Biochemist: The target is an S1 motif domain-containing protein from Parabasalia.

Target sequence: MTILLPGDTLPLNSKRDESFMVKKDGSKFTTVWGKMDNDEFIPIRGAIVPKIDDIVIARVIRAKRKELHLVLLSCNDEPLQSPLLAELRSVDIQEHDVDNVIASDFAKPGDLVKAQVVALGRSGFYAQLSTAKDGLGVVKIEEVQE

Starting binder sequence: DLYEKGIKRLKEELSEYYSEKKVEKIVKKAEEYIEKKEIIKLYALIIKVKFQNEIIIGVLNHLYLVKNQ

Co-folded model of the target and the binder:
């Protein structure tokens, strides 16, 4: 039984769930810690499934005027093993003055957002998010200087 | 060992984006945040790596899980 790290090569003909794999330069790589058992890759940790009211950390992947598209990274301080798509609508960004909110001004692709799950399973997204409550929003970046 | 292999992988992946000096600083900060269980600050270290470097995210998750398991 062989332990694999993120970035290790996987067989190209693997039939396992590809949500934790990435293809680069003609090779397939795992993005999660796991093991090989009889030519099958098995992640070490079980799936974590975000629920309504959970607090998540998400990364913006696309920014539009009325919504952001994000991928969930962690739920209640636990790393997720596979990417789950999420949406943050402009009307869910703040409690007040919602008609003046432009989502693409709130966050840009690559930004980290701390949010609460307010609904599940809409419009091709796993989760709908809100940053309206205190303590949620774009995570302030602490940069490492050269 | 799994942790040290993960650190090596992190340095390799970050080197495509940053100088060796910057990579070493990022890695040292990552280890601090992992030990303090500050997952949000850990992810914030890589915010400038463009978009969807899923391997780097996976390596950070691996290091966090190995150290805190």
């Amino acid at each position: 039984m062989t332990i694999l790290l993120p970035g290790d090569t996987l067989p190209l003909n693997s039939k396992r769930d590809e949500s934790f794999m990435v293809k680069k330069d003609g090779s397939k790589f795992t993005t999660v810690w796991g093991k090989m058992d009889n030519d099958e890759f098995i992640p070490i940790r079980g799936a974590i499934v975000p629920k309504i009211d959970d607090i998540v950390i998400a990364r913006v992947i696309r920014a539009k005027r009325k919504e952001l598209h994000l991928v969930l990274l962690s739920c209640n301080d636990e790393p997720l093993q596979s990417p789950l798509l999420a949406e943050l609508r402009s009307v869910d960004i703040q409690e007040h003055d919602v008609d003046n909110v432009i989502a693409s001004d709130f966050a840009k692709p690559g930004d980290l957002v701390k949010a609460q799950v307010v609904a599940l399973g809409r419009s091709g997204f796993y989760a709908q998010l809100s940053t309206a409550k205190d303590g949620l929003g774009v995570v302030k970046i602490e940069e490492v200087q050269e | 060992d799994l942790y040290e292999k993960g650190i090596k992988r992190l340095k390799e992946e970050l080197s495509e984006y940053y100088s060796e000096k910057k990579v070493e600083k990022i890695v040292k900060k990552a280890e601090e945040y992992i030990e303090k269980k500050e997952i949000i600050k850990l992810y914030a270290l890589i915010i400038k790596v463009k978009f969807q470097n899923e391997i780097i995210i996976g390596v950070l998750n691996h290091l966090y899980l190995v150290k805190n398991q």

Structural biologist: All structures and binding changes here are computed from predicted interfaces, and none is measured.

Biochemist: In the first trial, what does I47→S + H62→F do to target engagement?

Structural biologist: Engagement is predicted to strengthen, so this becomes the parent sequence. In the binder's helix 3, serine keeps isoleucine's contacts with target L112 and I141 but gives up G110 and D111. In helix 4, phenylalanine replaces histidine against target L5, P6 and W33. A less polar ring plausibly suits that greasy patch, though neither edit can be credited separately.

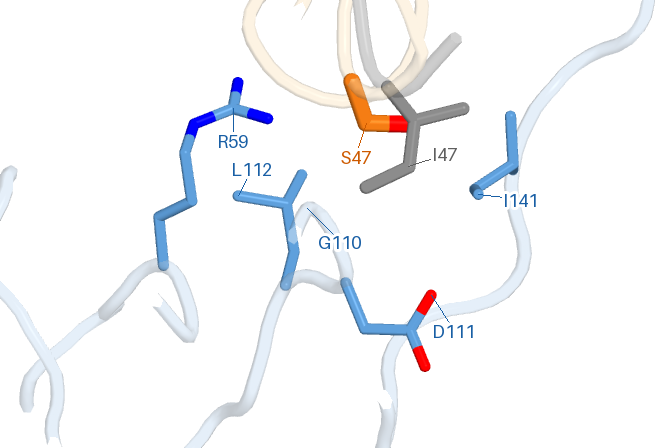
I47→S near target G110, D111, L112 and I141, with the old side chain gray, the new one orange and target residues blue. Each close-up shows one of several predicted models, with close polar atoms joined by dashes; the text counts only contacts that most of the models share.

Biochemist: Would I40→T + F51→K help or hurt the interaction?

Structural biologist: It is predicted to help, and both edits carry forward. Threonine, branched like isoleucine, still rests against target I57 and V139. Neither residue at binder position 51 holds a steady contact. Nearby, binder A44 gains a backbone hydrogen bond with target E142, which may contribute.

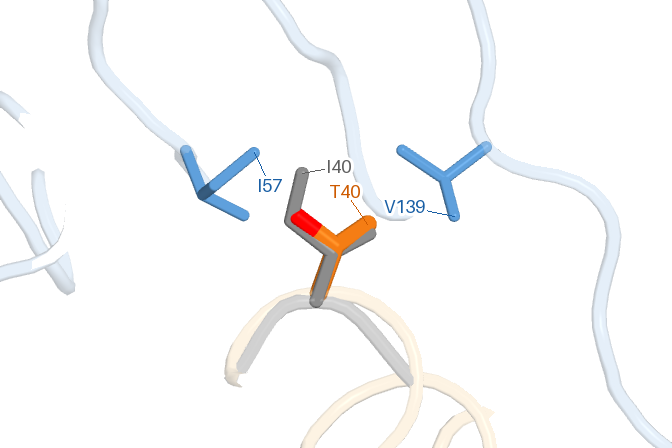
I40→T beside target I57 and V139.

Biochemist: Would a Q52→M + I57→L + Y64→W + V66→L variant lose grip?

Structural biologist: No, its predicted grip tightens, making it the parent sequence. In helix 4, W64 keeps tyrosine's contact with target P79, and L66 keeps valine's with target W33. Larger nonpolar side chains may cover those rings better. Binder position 57 now only grazes target L73, and position 52 has no steady partner before or after.

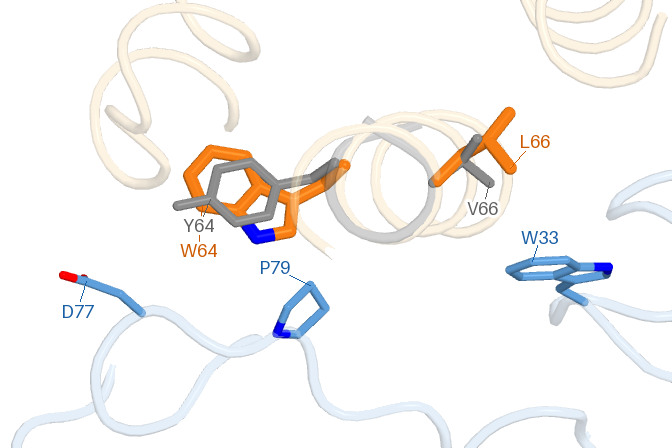
Y64→W + V66→L with target W33, D77 and P79.

Biochemist: Is R9→K + A44→G a gain-of-affinity change?

Structural biologist: No, predicted affinity is about the same, and the parent sequence stays. In helix 1, lysine preserves the salt bridge to target D8 but loses arginine's hydrogen bonds to the target backbone at P6 and G7. Binder A44 only brushes target L112 and the V139 to E142 stretch, and glycine touches even less. Together, those losses appear tolerable.

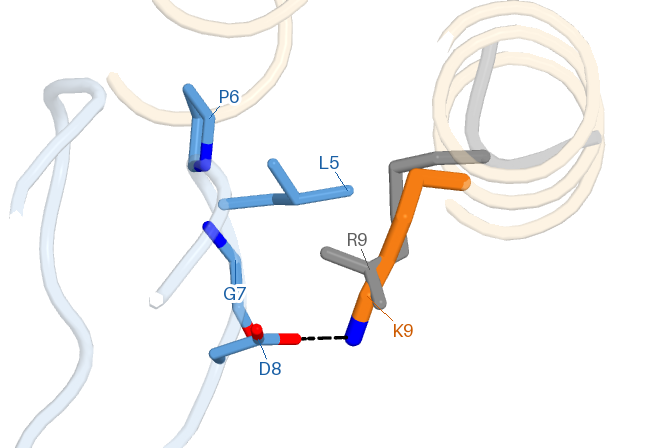
R9→K beside target P6, G7 and D8.

Biochemist: Does I46→V damage binding?

Structural biologist: It doesn't; modelled binding is stable, and the edit is not kept. Neither side chain at this helix 3 position steadily touches the target, so removing a carbon plausibly matters little.

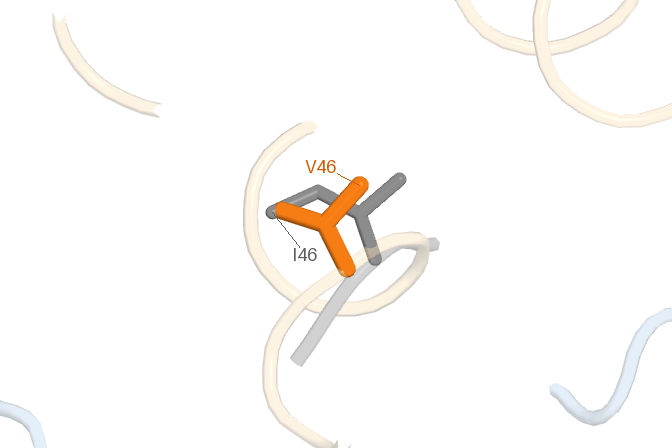
I46→V, with no target residue close enough to draw.

Biochemist: What follows from T40→I + Y43→H + L45→I + N53→L?

Structural biologist: Probably weaker engagement, by the prediction, so the parent sequence stands. Binder Y43 lies against target I57, L73 and S74. Histidine keeps only L73 of those, despite a new backbone hydrogen bond with target R59. Binder I40 also loses target V139, while positions 45 and 53 make little or no contact either way. Poorer nonpolar coverage is a plausible cause.

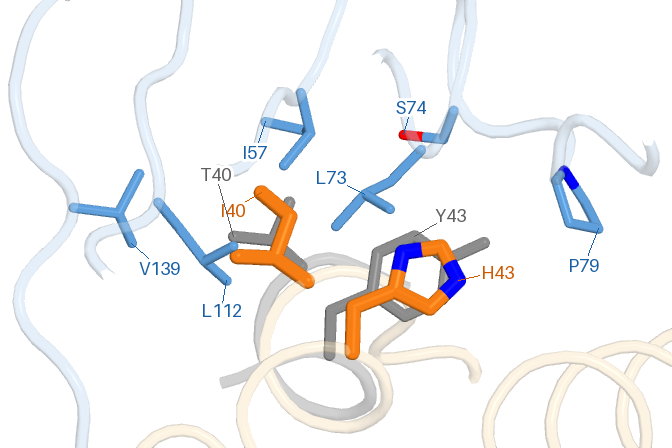
Y43→H + T40→I near target I57, L73, S74 and V139.

Biochemist: Does I46→V + K50→A + L60→V help or hurt?

Structural biologist: It helps in the prediction and becomes the parent sequence. None of these positions has a steady target contact before or after, so direct contacts don't explain it. Elsewhere, binder L45 gains target V144 and binder M52 gains target L112, while binder K22 and I26 lose V144. Since I46→V alone is neutral, the gain probably involves the other edits.

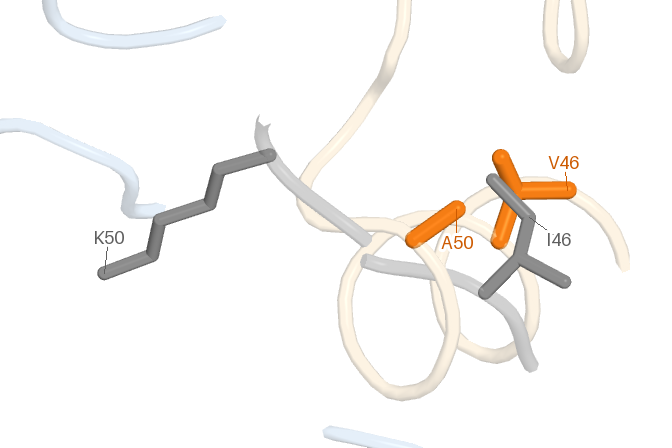
K50→A + I46→V, with the old binder laid onto the new pose and no target residue close enough to draw.

Biochemist: Would the binder lose grip with R9→K + I39→P?

Structural biologist: Yes, its predicted grip loosens greatly, and both edits are dropped. Binder I39, at the start of helix 3, sits against target D77 and P79, whereas proline only skims D77. Lysine again keeps the salt bridge to target D8 without the backbone hydrogen bonds. Its earlier tolerance makes proline the likelier cause, though the parent sequence has since changed.

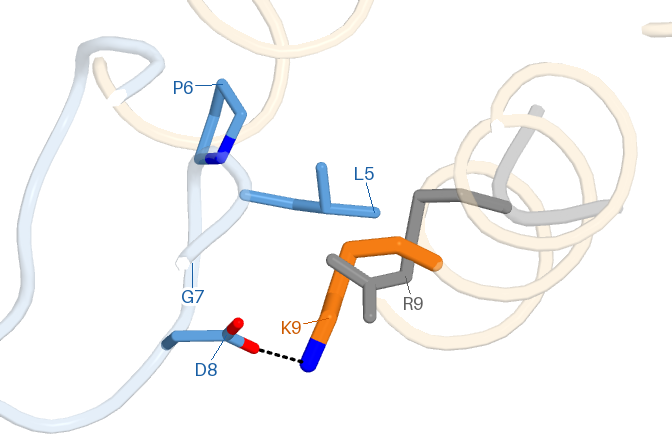
R9→K near target P6, G7 and D8.

Biochemist: Does Y43→M + S47→A + K48→F + L65→F raise affinity?

Structural biologist: No, it reduces predicted affinity and is set aside. Methionine keeps tyrosine's partners and adds target P79. Binder position 47 shifts from target L112 to R59, position 48 from I141 to E146, and position 65 trades P79 for W33. Replacing lysine with a nonpolar ring beside the target's acidic tail may be unfavorable, but the contacts single out no cause.

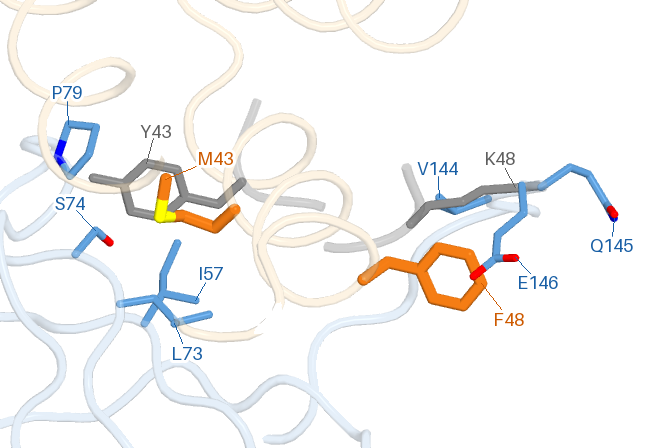
Y43→M + K48→F with target I57, L73, S74, P79 and E146.

Biochemist: Assess whether E54→R + L57→Y + L65→I + Q69→N damages binding.

Structural biologist: It does; predicted binding suffers, and the parent sequence remains. Binder R54 adds hydrogen bonds to the target backbone at S19 and M21, and binder Y57 adds one to target R59. However, binder I65 trades target P79 for W33, N69 loses glutamine's faint contact with target R45, and binder M52 leaves target R59 and L112. The new hydrogen bonds may not repay that lost packing.

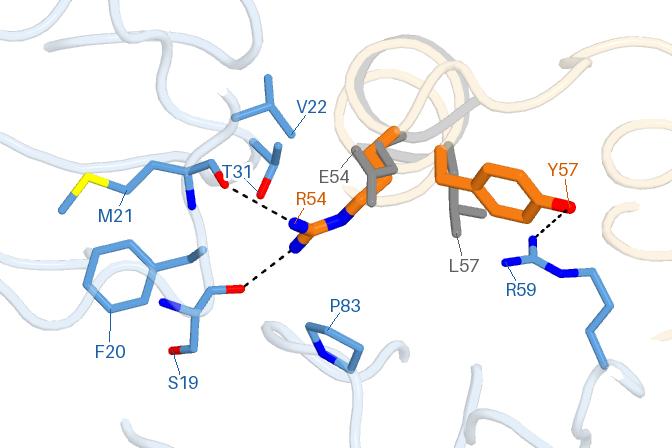
E54→R + L57→Y near target S19, M21, V22, T31 and R59.

Biochemist: What is the consequence of Y43→T + G58→L + N61→Y?

Structural biologist: Much weaker engagement is predicted, and the variant is dropped. It cannot be placed reliably on the target, so its contacts are unknown. Threonine removes the ring lying against target I57, L73 and S74. Leucine adds bulk where glycine approaches target P6 and T31, as does tyrosine where asparagine meets target P79. Any of these could spoil the fit.

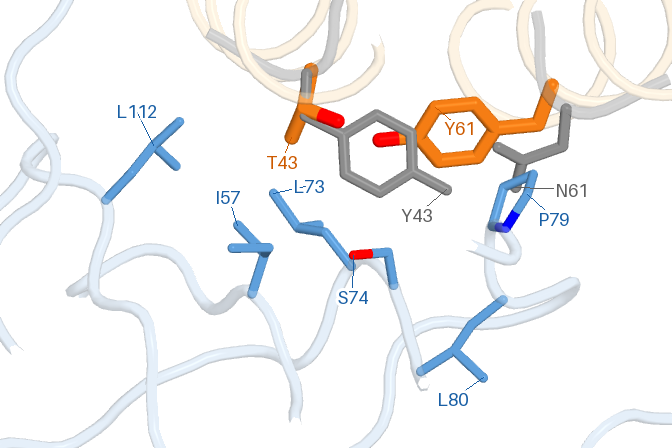
Y43→T + N61→Y with target I57, L73, S74 and P79.

Biochemist: Would S47→A help or hurt?

Structural biologist: Neither, really, in the prediction, so serine stays. Both small side chains touch target L112, suggesting that the hydroxyl is dispensable.

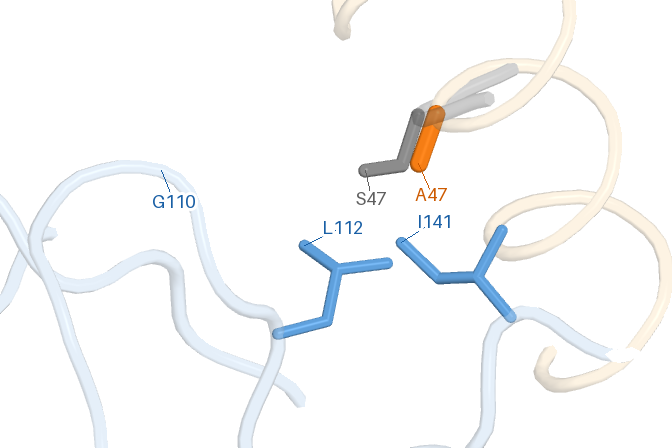
S47→A near target G110, L112 and I141.

Biochemist: If the F62→I variant were made, would it lose grip?

Structural biologist: Yes, its modelled grip loosens, so phenylalanine stays. Isoleucine still reaches target P6 and W33 but loses L5. Being nonpolar seems insufficient here; the broad ring apparently spans the patch better.

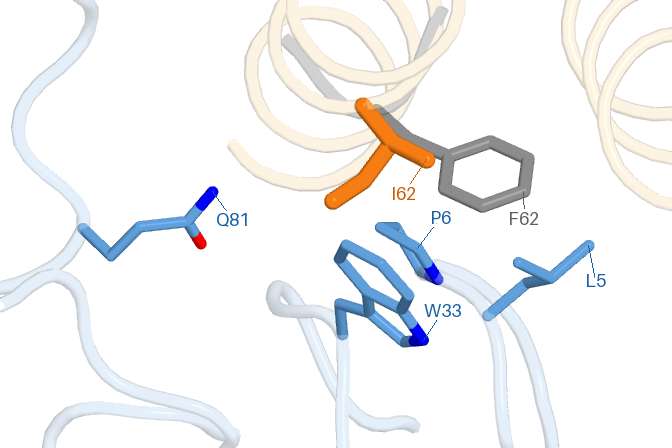
F62→I beside target L5, P6 and W33.

Biochemist: Is M52→F a gain-of-affinity edit?

Structural biologist: Yes, predicted affinity improves, and it joins the parent sequence. Its own contacts don't explain this: methionine touches target R59 and L112, while phenylalanine has no steady partner. Binder S19 regains a hydrogen bond to target E146, and binder K22 and K25 settle against target V144, although binder L45 and K48 lose contacts. The ring may act indirectly, by shifting how the helices sit.

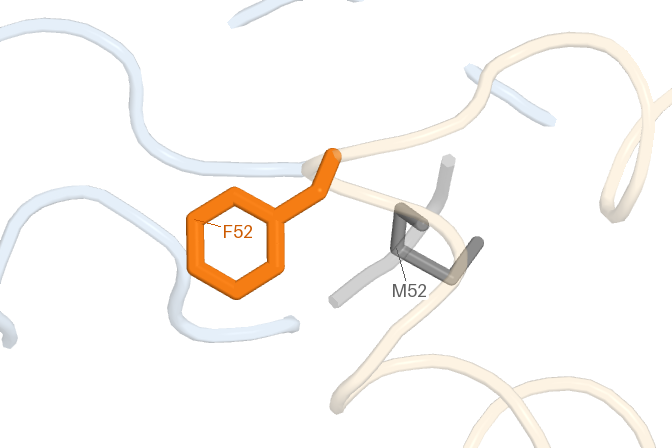
M52→F, with the old binder laid onto the new pose and no target residue close enough to draw.

Biochemist: Does V59→Y + F62→P damage binding?

Structural biologist: It does; predicted binding suffers badly, and neither edit is kept. Tyrosine retains valine's contact with target P6, adding L5 and a hydrogen bond to the P6 backbone. But proline keeps only target W33 of phenylalanine's partners and may distort helix 4. Binder R9 also loses its hold on target G7.

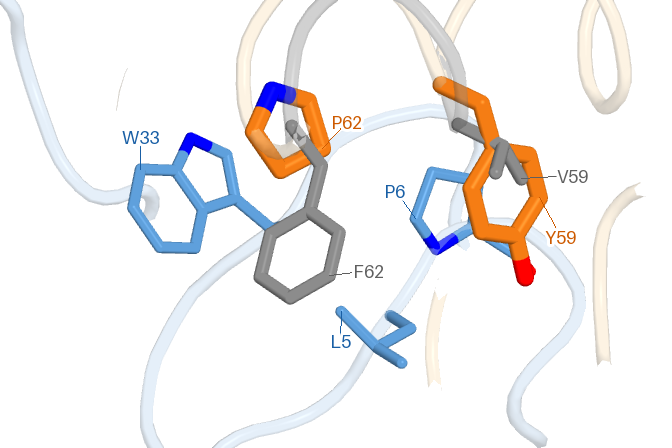
F62→P + V59→Y with target L5, P6 and W33.

Biochemist: What do you expect from Y33→I + Y43→H?

Structural biologist: Far weaker predicted engagement, so both tyrosines stay. In helix 2, binder Y33 lies against target E142 and hydrogen bonds to it; isoleucine does neither. Histidine again keeps target L73 but loses I57 and S74. Binder S19 and K22 also lose hydrogen bonds to the target's tail. Either edit could contribute.

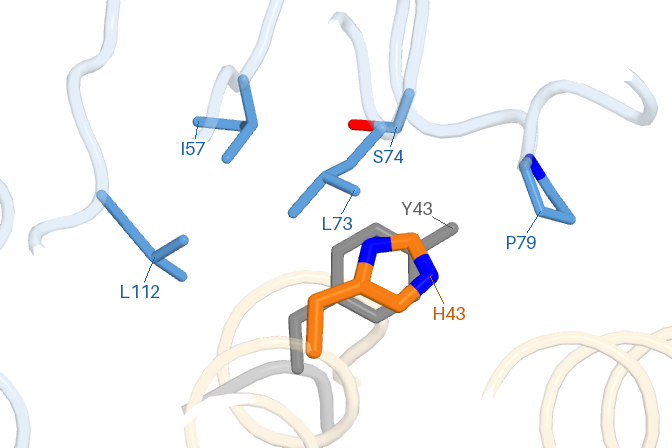
Y43→H near target I57, L73 and S74.

Biochemist: Would R9→E + I39→L + N61→G help or hurt?

Structural biologist: It is predicted to hurt greatly and is discarded. Glutamate loses arginine's backbone hydrogen bonds and salt bridge, and probably repels target D8. Glycine nearly loses asparagine's contact with target P79 and may loosen helix 4. Leucine keeps target D77 and P79 and adds E78, so it looks the least suspect.

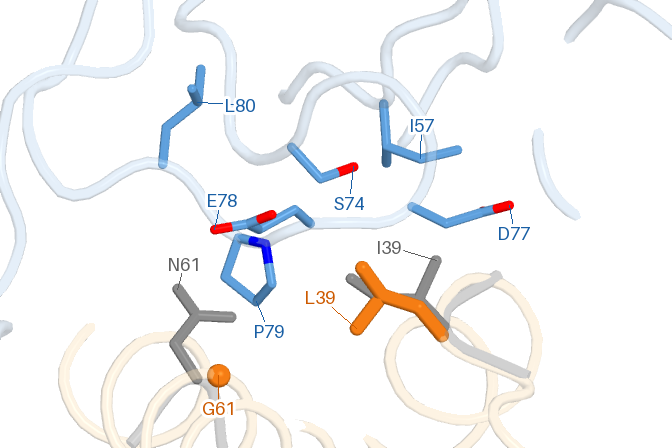
I39→L + N61→G with target D77, E78 and P79.

Biochemist: Would G58→V cost the binder its grip?

Structural biologist: Yes, the predicted grip loosens sharply, so glycine stays. Valine presses on target P6 and T31, which glycine only brushes, while binder I55 loses target V22 and binder L57 loses target L73. A side chain here seems to wedge helix 4 away, which also fits the poor result with the leucine-containing variant.

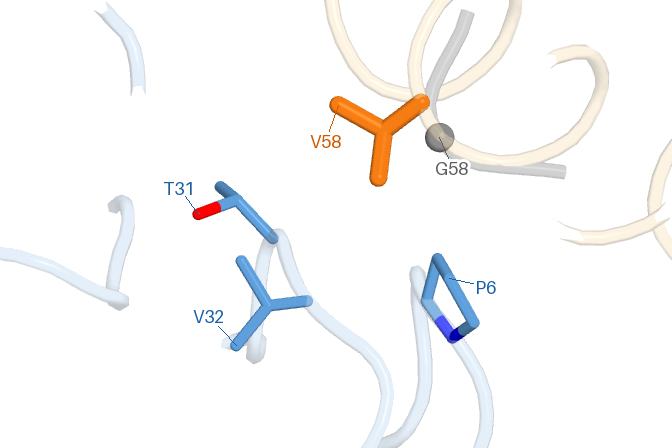
G58→V beside target P6, T31 and V32.

Biochemist: Which design is best overall?

Structural biologist: The parent sequence as it stands after M52→F. It is predicted to bind far better than the start, with a confidently modelled interface.

Final binder sequence: DLYEKGIKRLKEELSEYYSEKKVEKIVKKAEEYIEKKEITKLYALVSKVAKFNEIILGVVNFLWLLKNQ

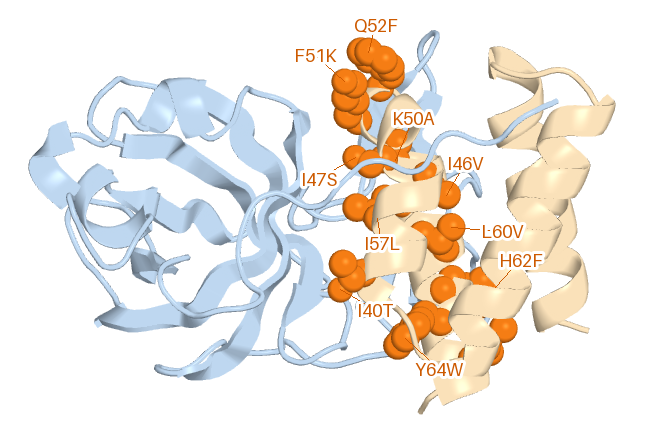
The whole final complex, with the target pale blue, the binder pale orange and side chains that differ from the start as orange spheres.

Biochemist: What does this target want from a binder?

Structural biologist: The predictions favor a close-fitting helix 4, with glycine at binder position 58 and an aromatic ring at 62 across target L5, P6 and W33. Binder L65 and L66 add nonpolar cover on W33, while I39, N61 and W64 surround target P79. Helix 3 does well with tyrosine at 43 against target I57, L73 and S74, serine or alanine at 47, and phenylalanine at 52, whose benefit seems indirect.

Among polar contacts, the predictions favor a positive side chain at binder position 9 facing target D8. The target's acidic tail is met by binder Y33 and K29 at E142, K48 at E143, and S19 at E146.

They disfavor bulk at binder position 58 and loss of the ring at 62. Less certainly, since these edits come in groups, they disfavor proline at 39, a negative charge at 9, glycine at 61, and replacing either Y33 or Y43.